The target was an ABM domain-containing protein: MILINVKYKVRPEFADTFLQEVSWFTEATRAEEGNIFFDWFRDPENANEYLLIEAFQDDADVAHVESEHFKRACDEMPKYLLETPEIINTKIPGKTEWDRMAEFRVEEN

The starting nanobody, numbered sequentially along its chain, was: EVQLVESGGGVVQPGGSLRLSCVASRIDYWLIYVAWYRQTPGNQRDWLATIVLGITTRYADSVKGRFTVSRDNAKNTVYLQMNSLRPEDTALYYCRDGIKDYWGQGTLVTVSS

Predicted complex (target, then binder):
Amino acid sequence: MILINVKYKVRPEFADTFLQEVSWFTEATRAEEGNIFFDWFRDPENANEYLLIEAFQDDADVAHVESEHFKRACDEMPKYLLETPEIINTKIPGKTEWDRMAEFRVEEN
Amino acid sequence: EVQLVESGGGVVQPGGSLRLSCVASRIDYWLIYVAWYRQTPGNQRDWLATIVLGITTRYADSVKGRFTVSRDNAKNTVYLQMNSLRPEDTALYYCRDGIKDYWGQGTLVTVSS
Repeated sequence: MILINVKYKVRPEFADTFLQEVSWFTEATRAEEGNIFFDWFRDPENANEYLLIEAFQDDADVAHVESEHFKRACDEMPKYLLETPEIINTKIPGKTEWDRMAEFRVEEN
Repeated sequence: EVQLVESGGGVVQPGGSLRLSCVASRIDYWLIYVAWYRQTPGNQRDWLATIVLGITTRYADSVKGRFTVSRDNAKNTVYLQMNSLRPEDTALYYCRDGIKDYWGQGTLVTVSS
């Protein structure tokens, strides 16, 4: 697994429309064979701040970075942003999915 | 406009090592997708290695196990560590940014006794 976490500070005028404006990037990335997930979350205390959590199969980040939608994102994403996003990425070899947190087990009915 | 700048080339004996560096001319241009190439006179540029997101690496068979590509995130610098150098590794070495297709001017590596 290639795990990527990105923090976005969206310009206030785009805060409410950002996810719609970049839906082409989200949809195209999720359509990649090697994409495991590509999920947006909004900061509950800072309405212009978003977290992107994304994961790819081992070596599948190469296809993502080579894609036309990634190159388009490099050109278009900065206009929505107050600053260059913060990023933490890592390899977790062989991992393909989320685990379940047994400490907070929810029983199925 | 962004230019890539290679450095660290020189003359080394067979079996020796060199580390090449690649930086962007602008401090705010992040090196997300970098590939290393080499060229001998009269020939096309040969692909050697690629690093993506600073973590995923790919190598040509001719250099696999001898060359290592890496990125120092704090310095935004991409390295090519070349070990067990051979006379056939003598070439002009280039780095390329695969996002915007920027190239450097190259750094010369000469492997001779």

Nothing here was measured; every structure and every effect on binding is a prediction.

Round 1 introduced I99R in the nanobody's CDR3, and predicted affinity fell sharply. I99 had rested against the target's F70 and C74, a hydrophobic patch on a helical surface. With arginine there, the nanobody could not be placed reliably, probably because a long, charged side chain suited that patch poorly. The starting design remained the parent sequence.

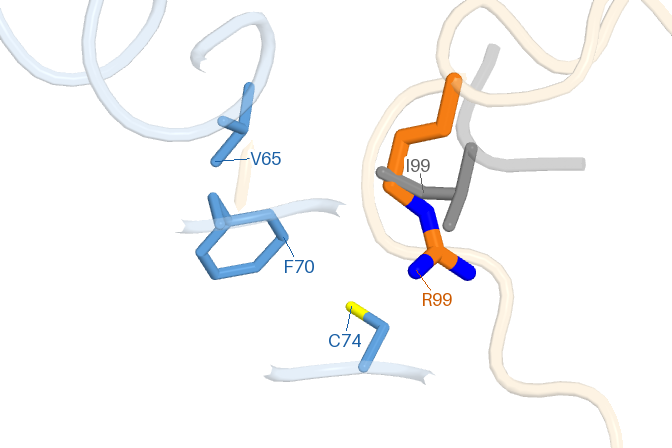
I99R is shown with the old side chain in gray, the new one in orange and target residues V65, F70 and C74 in blue. Dashes in these pictures mark polar contacts in a single prediction; the text goes by what most predictions agree on, which may be fewer bonds.

In round 2, the CDR2 mutation I55Y was predicted to diminish binding greatly. The isoleucine had lain against the target's strand residues I2, N89 and T90. No dependable complex emerged for the mutant, so its contacts were unknown, but a rigid aromatic ring may have been too large for that space.

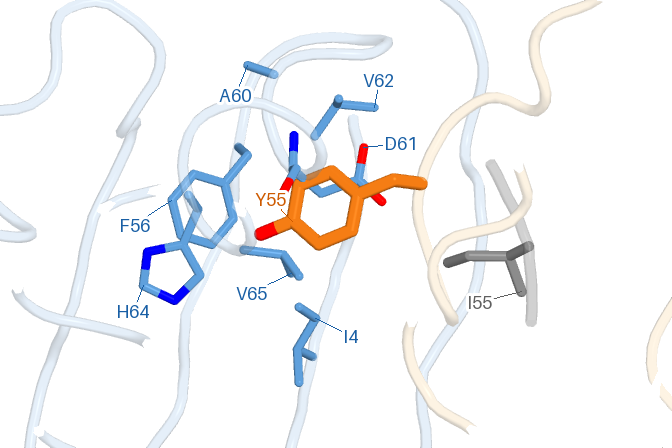
I55Y is laid onto the parent's pose, with target residues including I4, F56, D61 and H64.

Round 3 combined Y33W in CDR1 with I55K, a pair expected to hurt badly. Y33 had contacted the target's V65 and E66 and hydrogen-bonded to E66. Tryptophan would add bulk and remove the hydroxyl, while lysine at 55 would bring a charge close to the target's I2. The binding mode became uncertain, and either mutation could have been responsible.

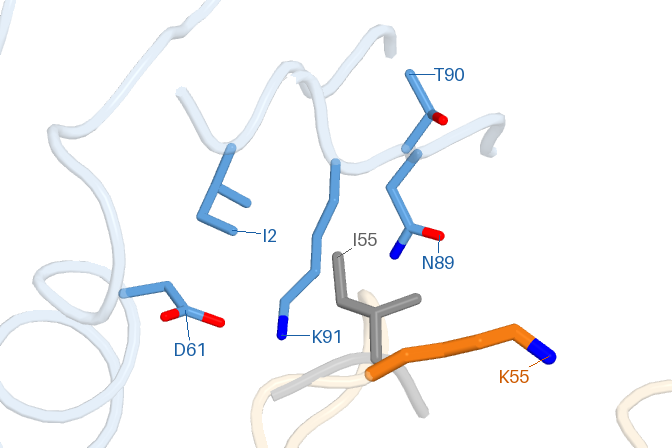
I55K is overlaid on the parent's pose beside target residues I2, D61, N89, T90 and K91.

With K100E in round 4, predicted affinity fell. This CDR3 lysine had formed a salt bridge with D75 on a target helix. The mutant had no well-defined pose, but the likely explanation was electrostatic: glutamate would replace an attractive pairing with neighbouring negative charges.

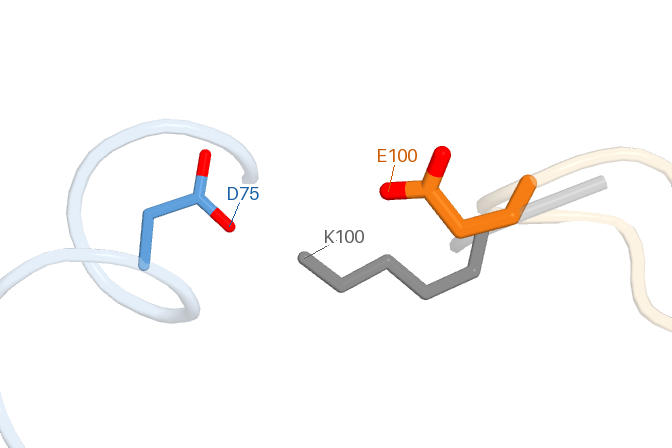
K100E is shown with the target's D75.

Round 5 tried V52A in CDR2, which was predicted to diminish binding. V52 had sat against the target's helical residues D61, V62 and V65. Alanine lacks valine's branching methyl groups and presumably covered less of that surface, although the model was too uncertain to show a gap.

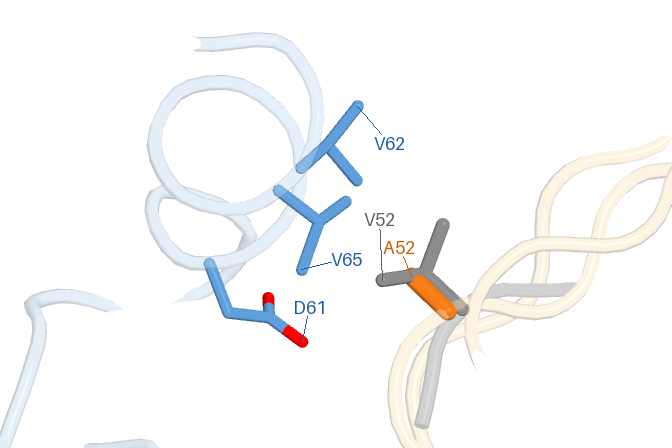
V52A appears alongside target residues D61, V62 and V65.

Round 6 changed adjacent CDR3 residues with G98N and I99K, and predicted affinity dropped steeply. G98 had only grazed the target's K71, while I99 supplied the contact with F70 and C74. No trustworthy pose was obtained. A charge at 99 recalled the arginine of round 1, but losing glycine's backbone freedom could also have disturbed the loop.

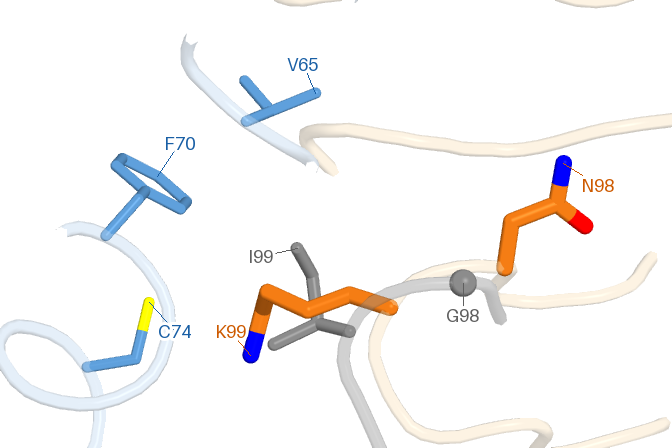
G98N and I99K are drawn with target residues V65, F70 and C74.

The mutation in round 7, L53H in CDR2, was expected to hurt. L53 had leaned on the target's D61 and V65, while its backbone hydrogen-bonded to N89. The histidine variant could not be positioned with confidence. Since a backbone bond needs no particular side chain, the likelier cost was exchanging leucine's hydrophobic surface for a more polar ring.

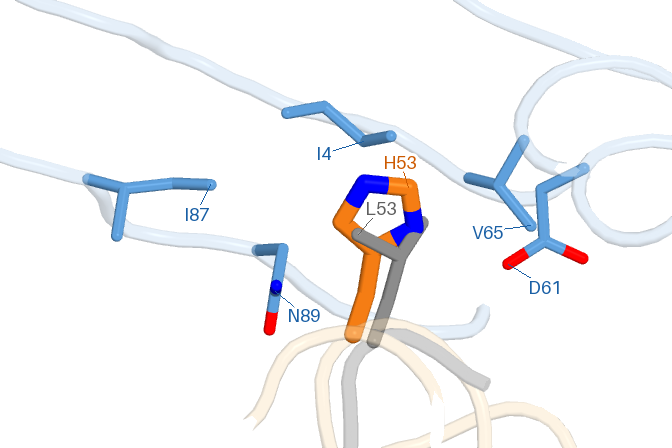
L53H is shown among target residues I4, D61, V65, I87 and N89.

Round 8 paired L53Y with I99V, and predicted affinity rose. Y53 kept the contacts with the target's D61 and V65 and the backbone hydrogen bond to N89, and it also packed against the strand residues I4, I87 and N89. V99 met F70 and C74 as isoleucine had, and the nanobody's I55 picked up a contact with the target's K91. A tyrosine spanning helix and strands was a plausible source of the gain, but neither mutation was tested alone. Both were carried forward in the new parent sequence.

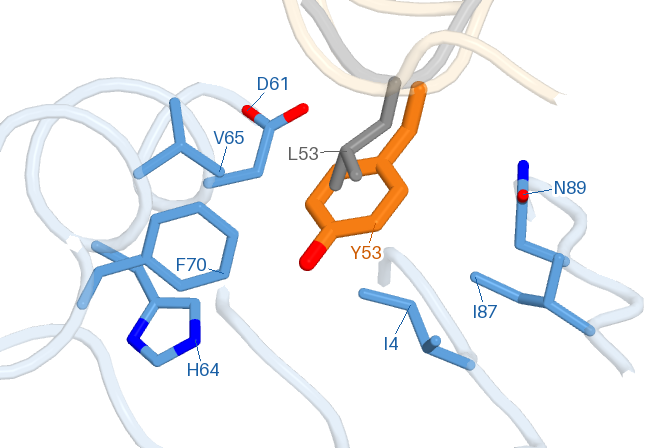
L53Y is shown with target residues I4, D61, H64, V65, F70, I87 and N89.

In round 9, Y33R together with T56D was predicted to diminish binding severely. T56, in CDR2, had touched the target's D59, D61 and V62 and hydrogen-bonded to D61, so aspartate would put a negative charge among carboxylates. Arginine at 33 might in principle pair with the target's E66, but would give up the aromatic ring beside V65. With no reliable complex and two simultaneous changes, the causes could not be separated.

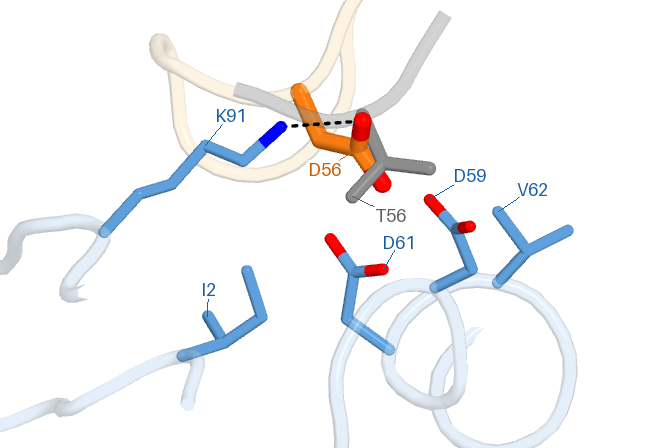
T56D is drawn with target residues I2, D59, D61, V62 and K91.

Round 10 brought I32S in CDR1 and V52Y in CDR2, and predicted affinity fell a long way. Both original side chains had contacted the target's V65, with V52 also meeting D61 and V62. Serine may have removed useful hydrophobic surface, and tyrosine may have crowded the helix. The mutant's placement was too doubtful to confirm either idea.

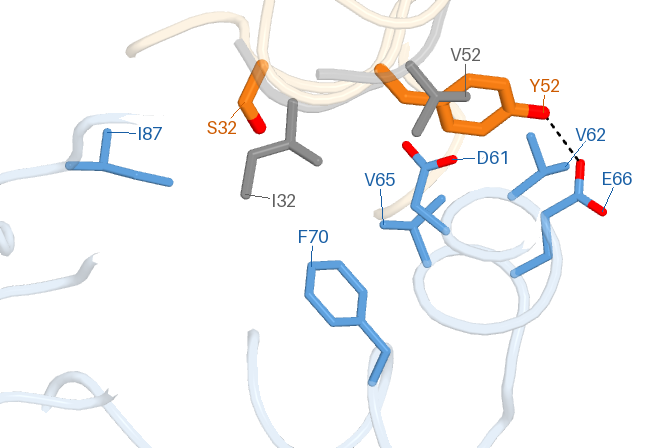
I32S and V52Y appear with target residues D61, V62, V65, E66, F70 and I87.

T56S and V99L, made together in round 11, were expected to hurt considerably. S56 preserved the hydrogen bond to the target's D61 but lost threonine's packing against D59, D61 and V62. L99 still touched the target's F70, but exchanged C74 for V65, and the nanobody's I55 lost contact with the target's I2. Both mutations were chemically conservative, which suggested that exact shape mattered at one or both sites. Each removed a branch at the beta carbon, though their shares of the loss remained unknown.

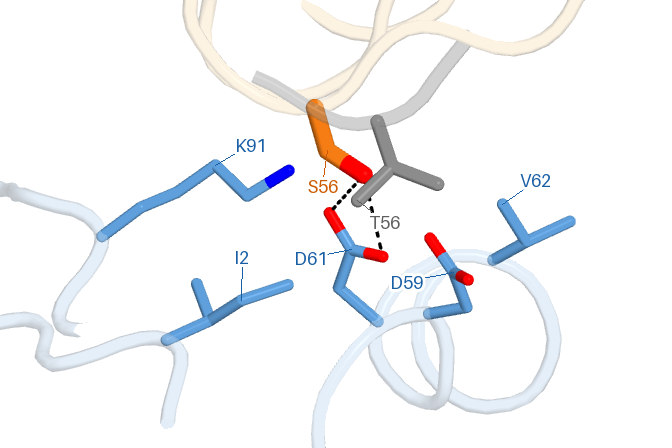
T56S is shown beside target residues I2, D59, D61, V62 and K91.

Round 12 tested T56Y alone, and predicted affinity fell heavily. Threonine had fitted where the target's loop residue D59 adjoined the helical D61 and V62. Tyrosine also carries a hydroxyl, but much farther from the backbone, so it probably could neither fit there nor reproduce the bond to D61. No convincing bound arrangement was found.

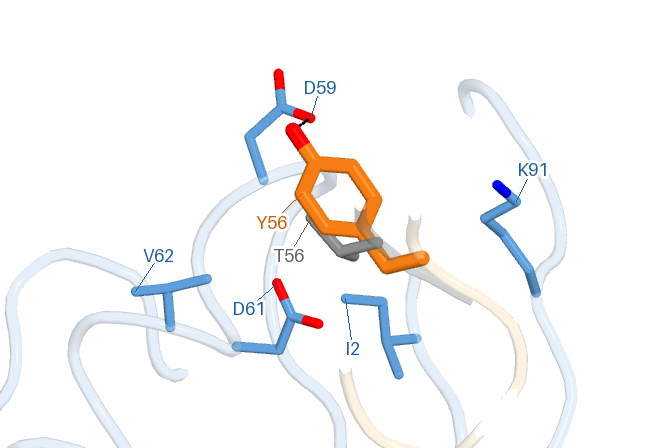
T56Y is displayed with the target's I2, D59, D61, V62 and K91.

In round 13, V52T was predicted to diminish binding strongly. Threonine is almost the same shape as valine, with a hydroxyl in place of one methyl, yet the pose became unreliable. Burying that hydroxyl against the target's D61, V62 and V65 may have stripped away its water without supplying a partner. Taken with the alanine and tyrosine variants, this suggested that position 52 needed both valine's size and its nonpolar character.

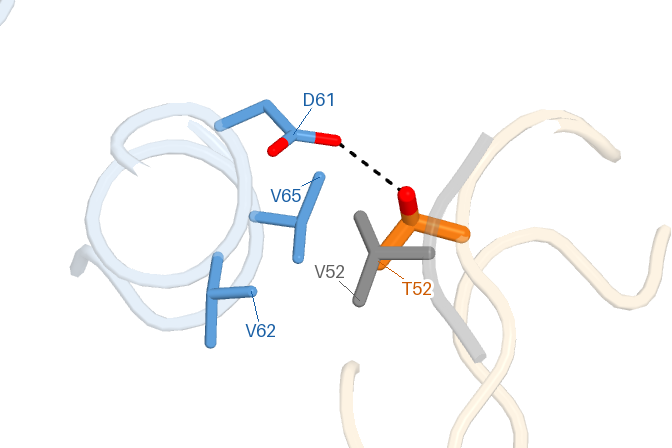
V52T is drawn against target residues D61, V62 and V65.

Round 14 tested W30Q in CDR1, which was predicted to boost binding greatly. For all its size, the tryptophan had only brushed the target's I87. Glutamine settled against I87 and added a hydrogen bond to N89, the same target residue that bonded to the backbone of the nanobody's Y53. A slender, flexible amide apparently matched this partly polar stretch of strand better than a rigid indole. W30Q joined L53Y and I99V in the parent sequence.

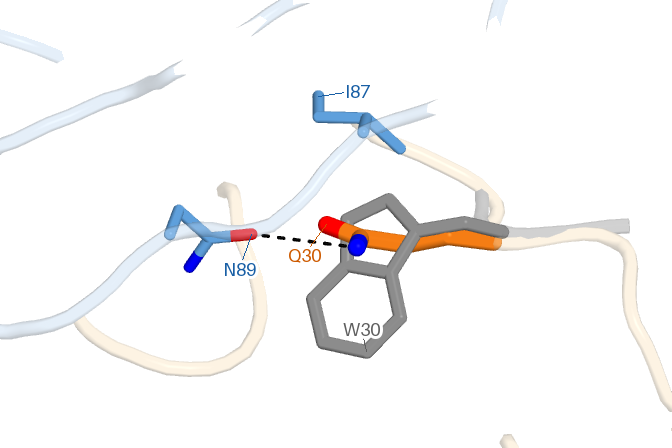
W30Q is shown with target residues I87 and N89.

Round 15 made R58I in CDR2, and predicted affinity fell substantially. R58 had lain against the target's V62 in the starting design, and in the current parent it formed a salt bridge with D59. The shorter, uncharged isoleucine made no consistent contact with the target. Elsewhere on the nanobody, T56 gained packing against D61, but Q30 lost both its I87 contact and its bond to N89, and I32 came away from V65. The arginine may therefore have helped hold the whole nanobody at an angle that let CDR1 engage.

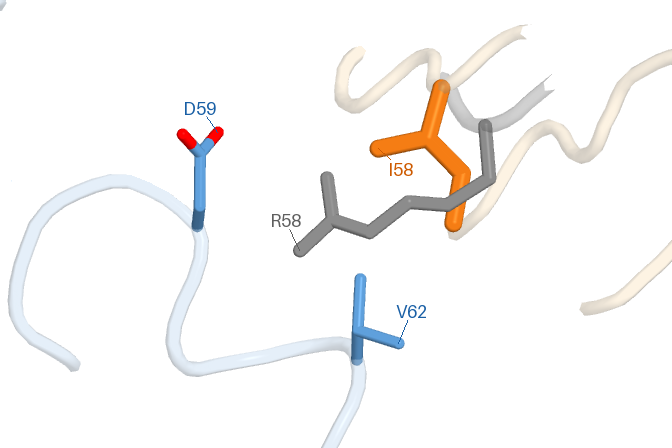
R58I appears with target residues D59 and V62.

Round 16 combined I55Y and T56Y, which together were expected to hurt severely. In the parent, I55 contacted the target's I2, T90 and K91, while T56 met D59 and V62 and hydrogen-bonded to D61. The double mutant yielded no credible pose. Each tyrosine had been unfavorable alone in an earlier parent, and adjacent rings presumably posed the same problem of bulk.

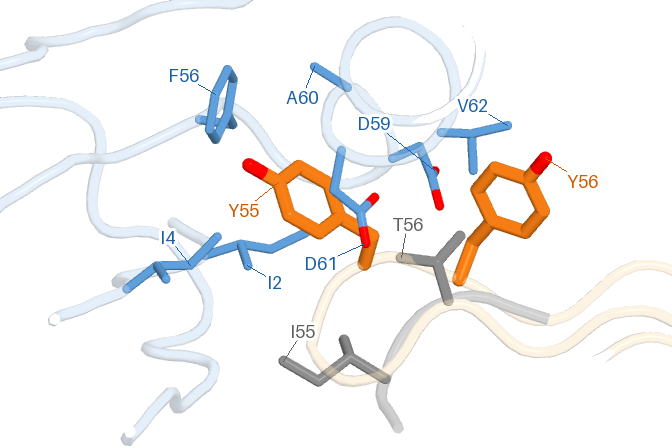
I55Y and T56Y are laid onto the parent's pose, with target residues including I2, I4, D59, D61 and V62.

With Y53N in round 17, predicted affinity dropped sharply. Y53 had reached from the target's D61 and V65 across to I4, I87 and N89. The asparagine variant could not be modelled dependably, and so small and polar a side chain was unlikely to cover that surface. Along with the earlier histidine result, this pointed to a need for ample hydrophobic surface at 53. The parent sequence was kept.

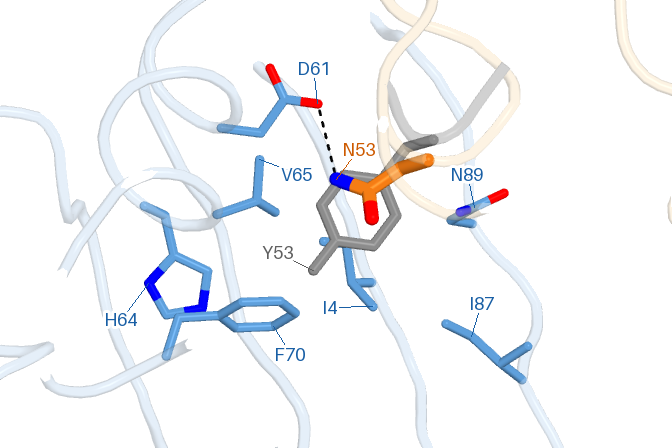
Y53N is shown among target residues I4, D61, H64, V65, F70, I87 and N89.

The best design overall came from round 14 and carried W30Q, L53Y and I99V. Its predicted affinity was far above that of the starting nanobody, and its interface was modelled with confidence.

Its sequence was: EVQLVESGGGVVQPGGSLRLSCVASRIDYQLIYVAWYRQTPGNQRDWLATIVYGITTRYADSVKGRFTVSRDNAKNTVYLQMNSLRPEDTALYYCRDGVKDYWGQGTLVTVSS

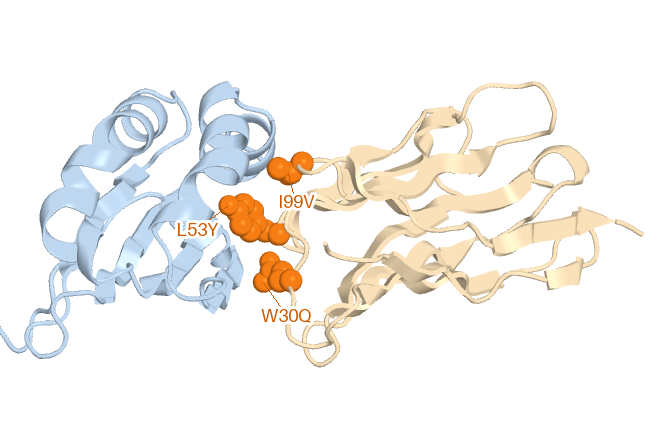
The whole final complex is shown with the target in pale blue, the nanobody in pale orange and the side chains that differ from the start as orange spheres.

Against this target, the predictions favored a binder that covered the helical surface around V65 and reached the neighbouring strands at I87 and N89. On the nanobody, that meant glutamine at 30 to hydrogen-bond with N89, a large and mostly hydrophobic side chain such as tyrosine at 53, and nonpolar valine at 52. I32 and Y33 added to the cover over the target's V65, with Y33 also bonding to E66, though neither was varied alone. Compact, beta-branched residues were preferred around this core: isoleucine at 55 against the strands, threonine at 56 bonding to the target's D61, and valine or isoleucine at 99 on its F70 and C74. Positive charges at 58 and 100 complemented the target's D59 and D75.

The predictions argued against tyrosine at 55 or 56, a smaller or more polar residue at 52, histidine or asparagine at 53, a positive charge at 99, and the loss of either salt bridge. Even conservative swaps could be costly where the fit was already close, whereas the largest predicted gain came from replacing a bulky residue that had hardly engaged the target with one that could both pack and hydrogen-bond.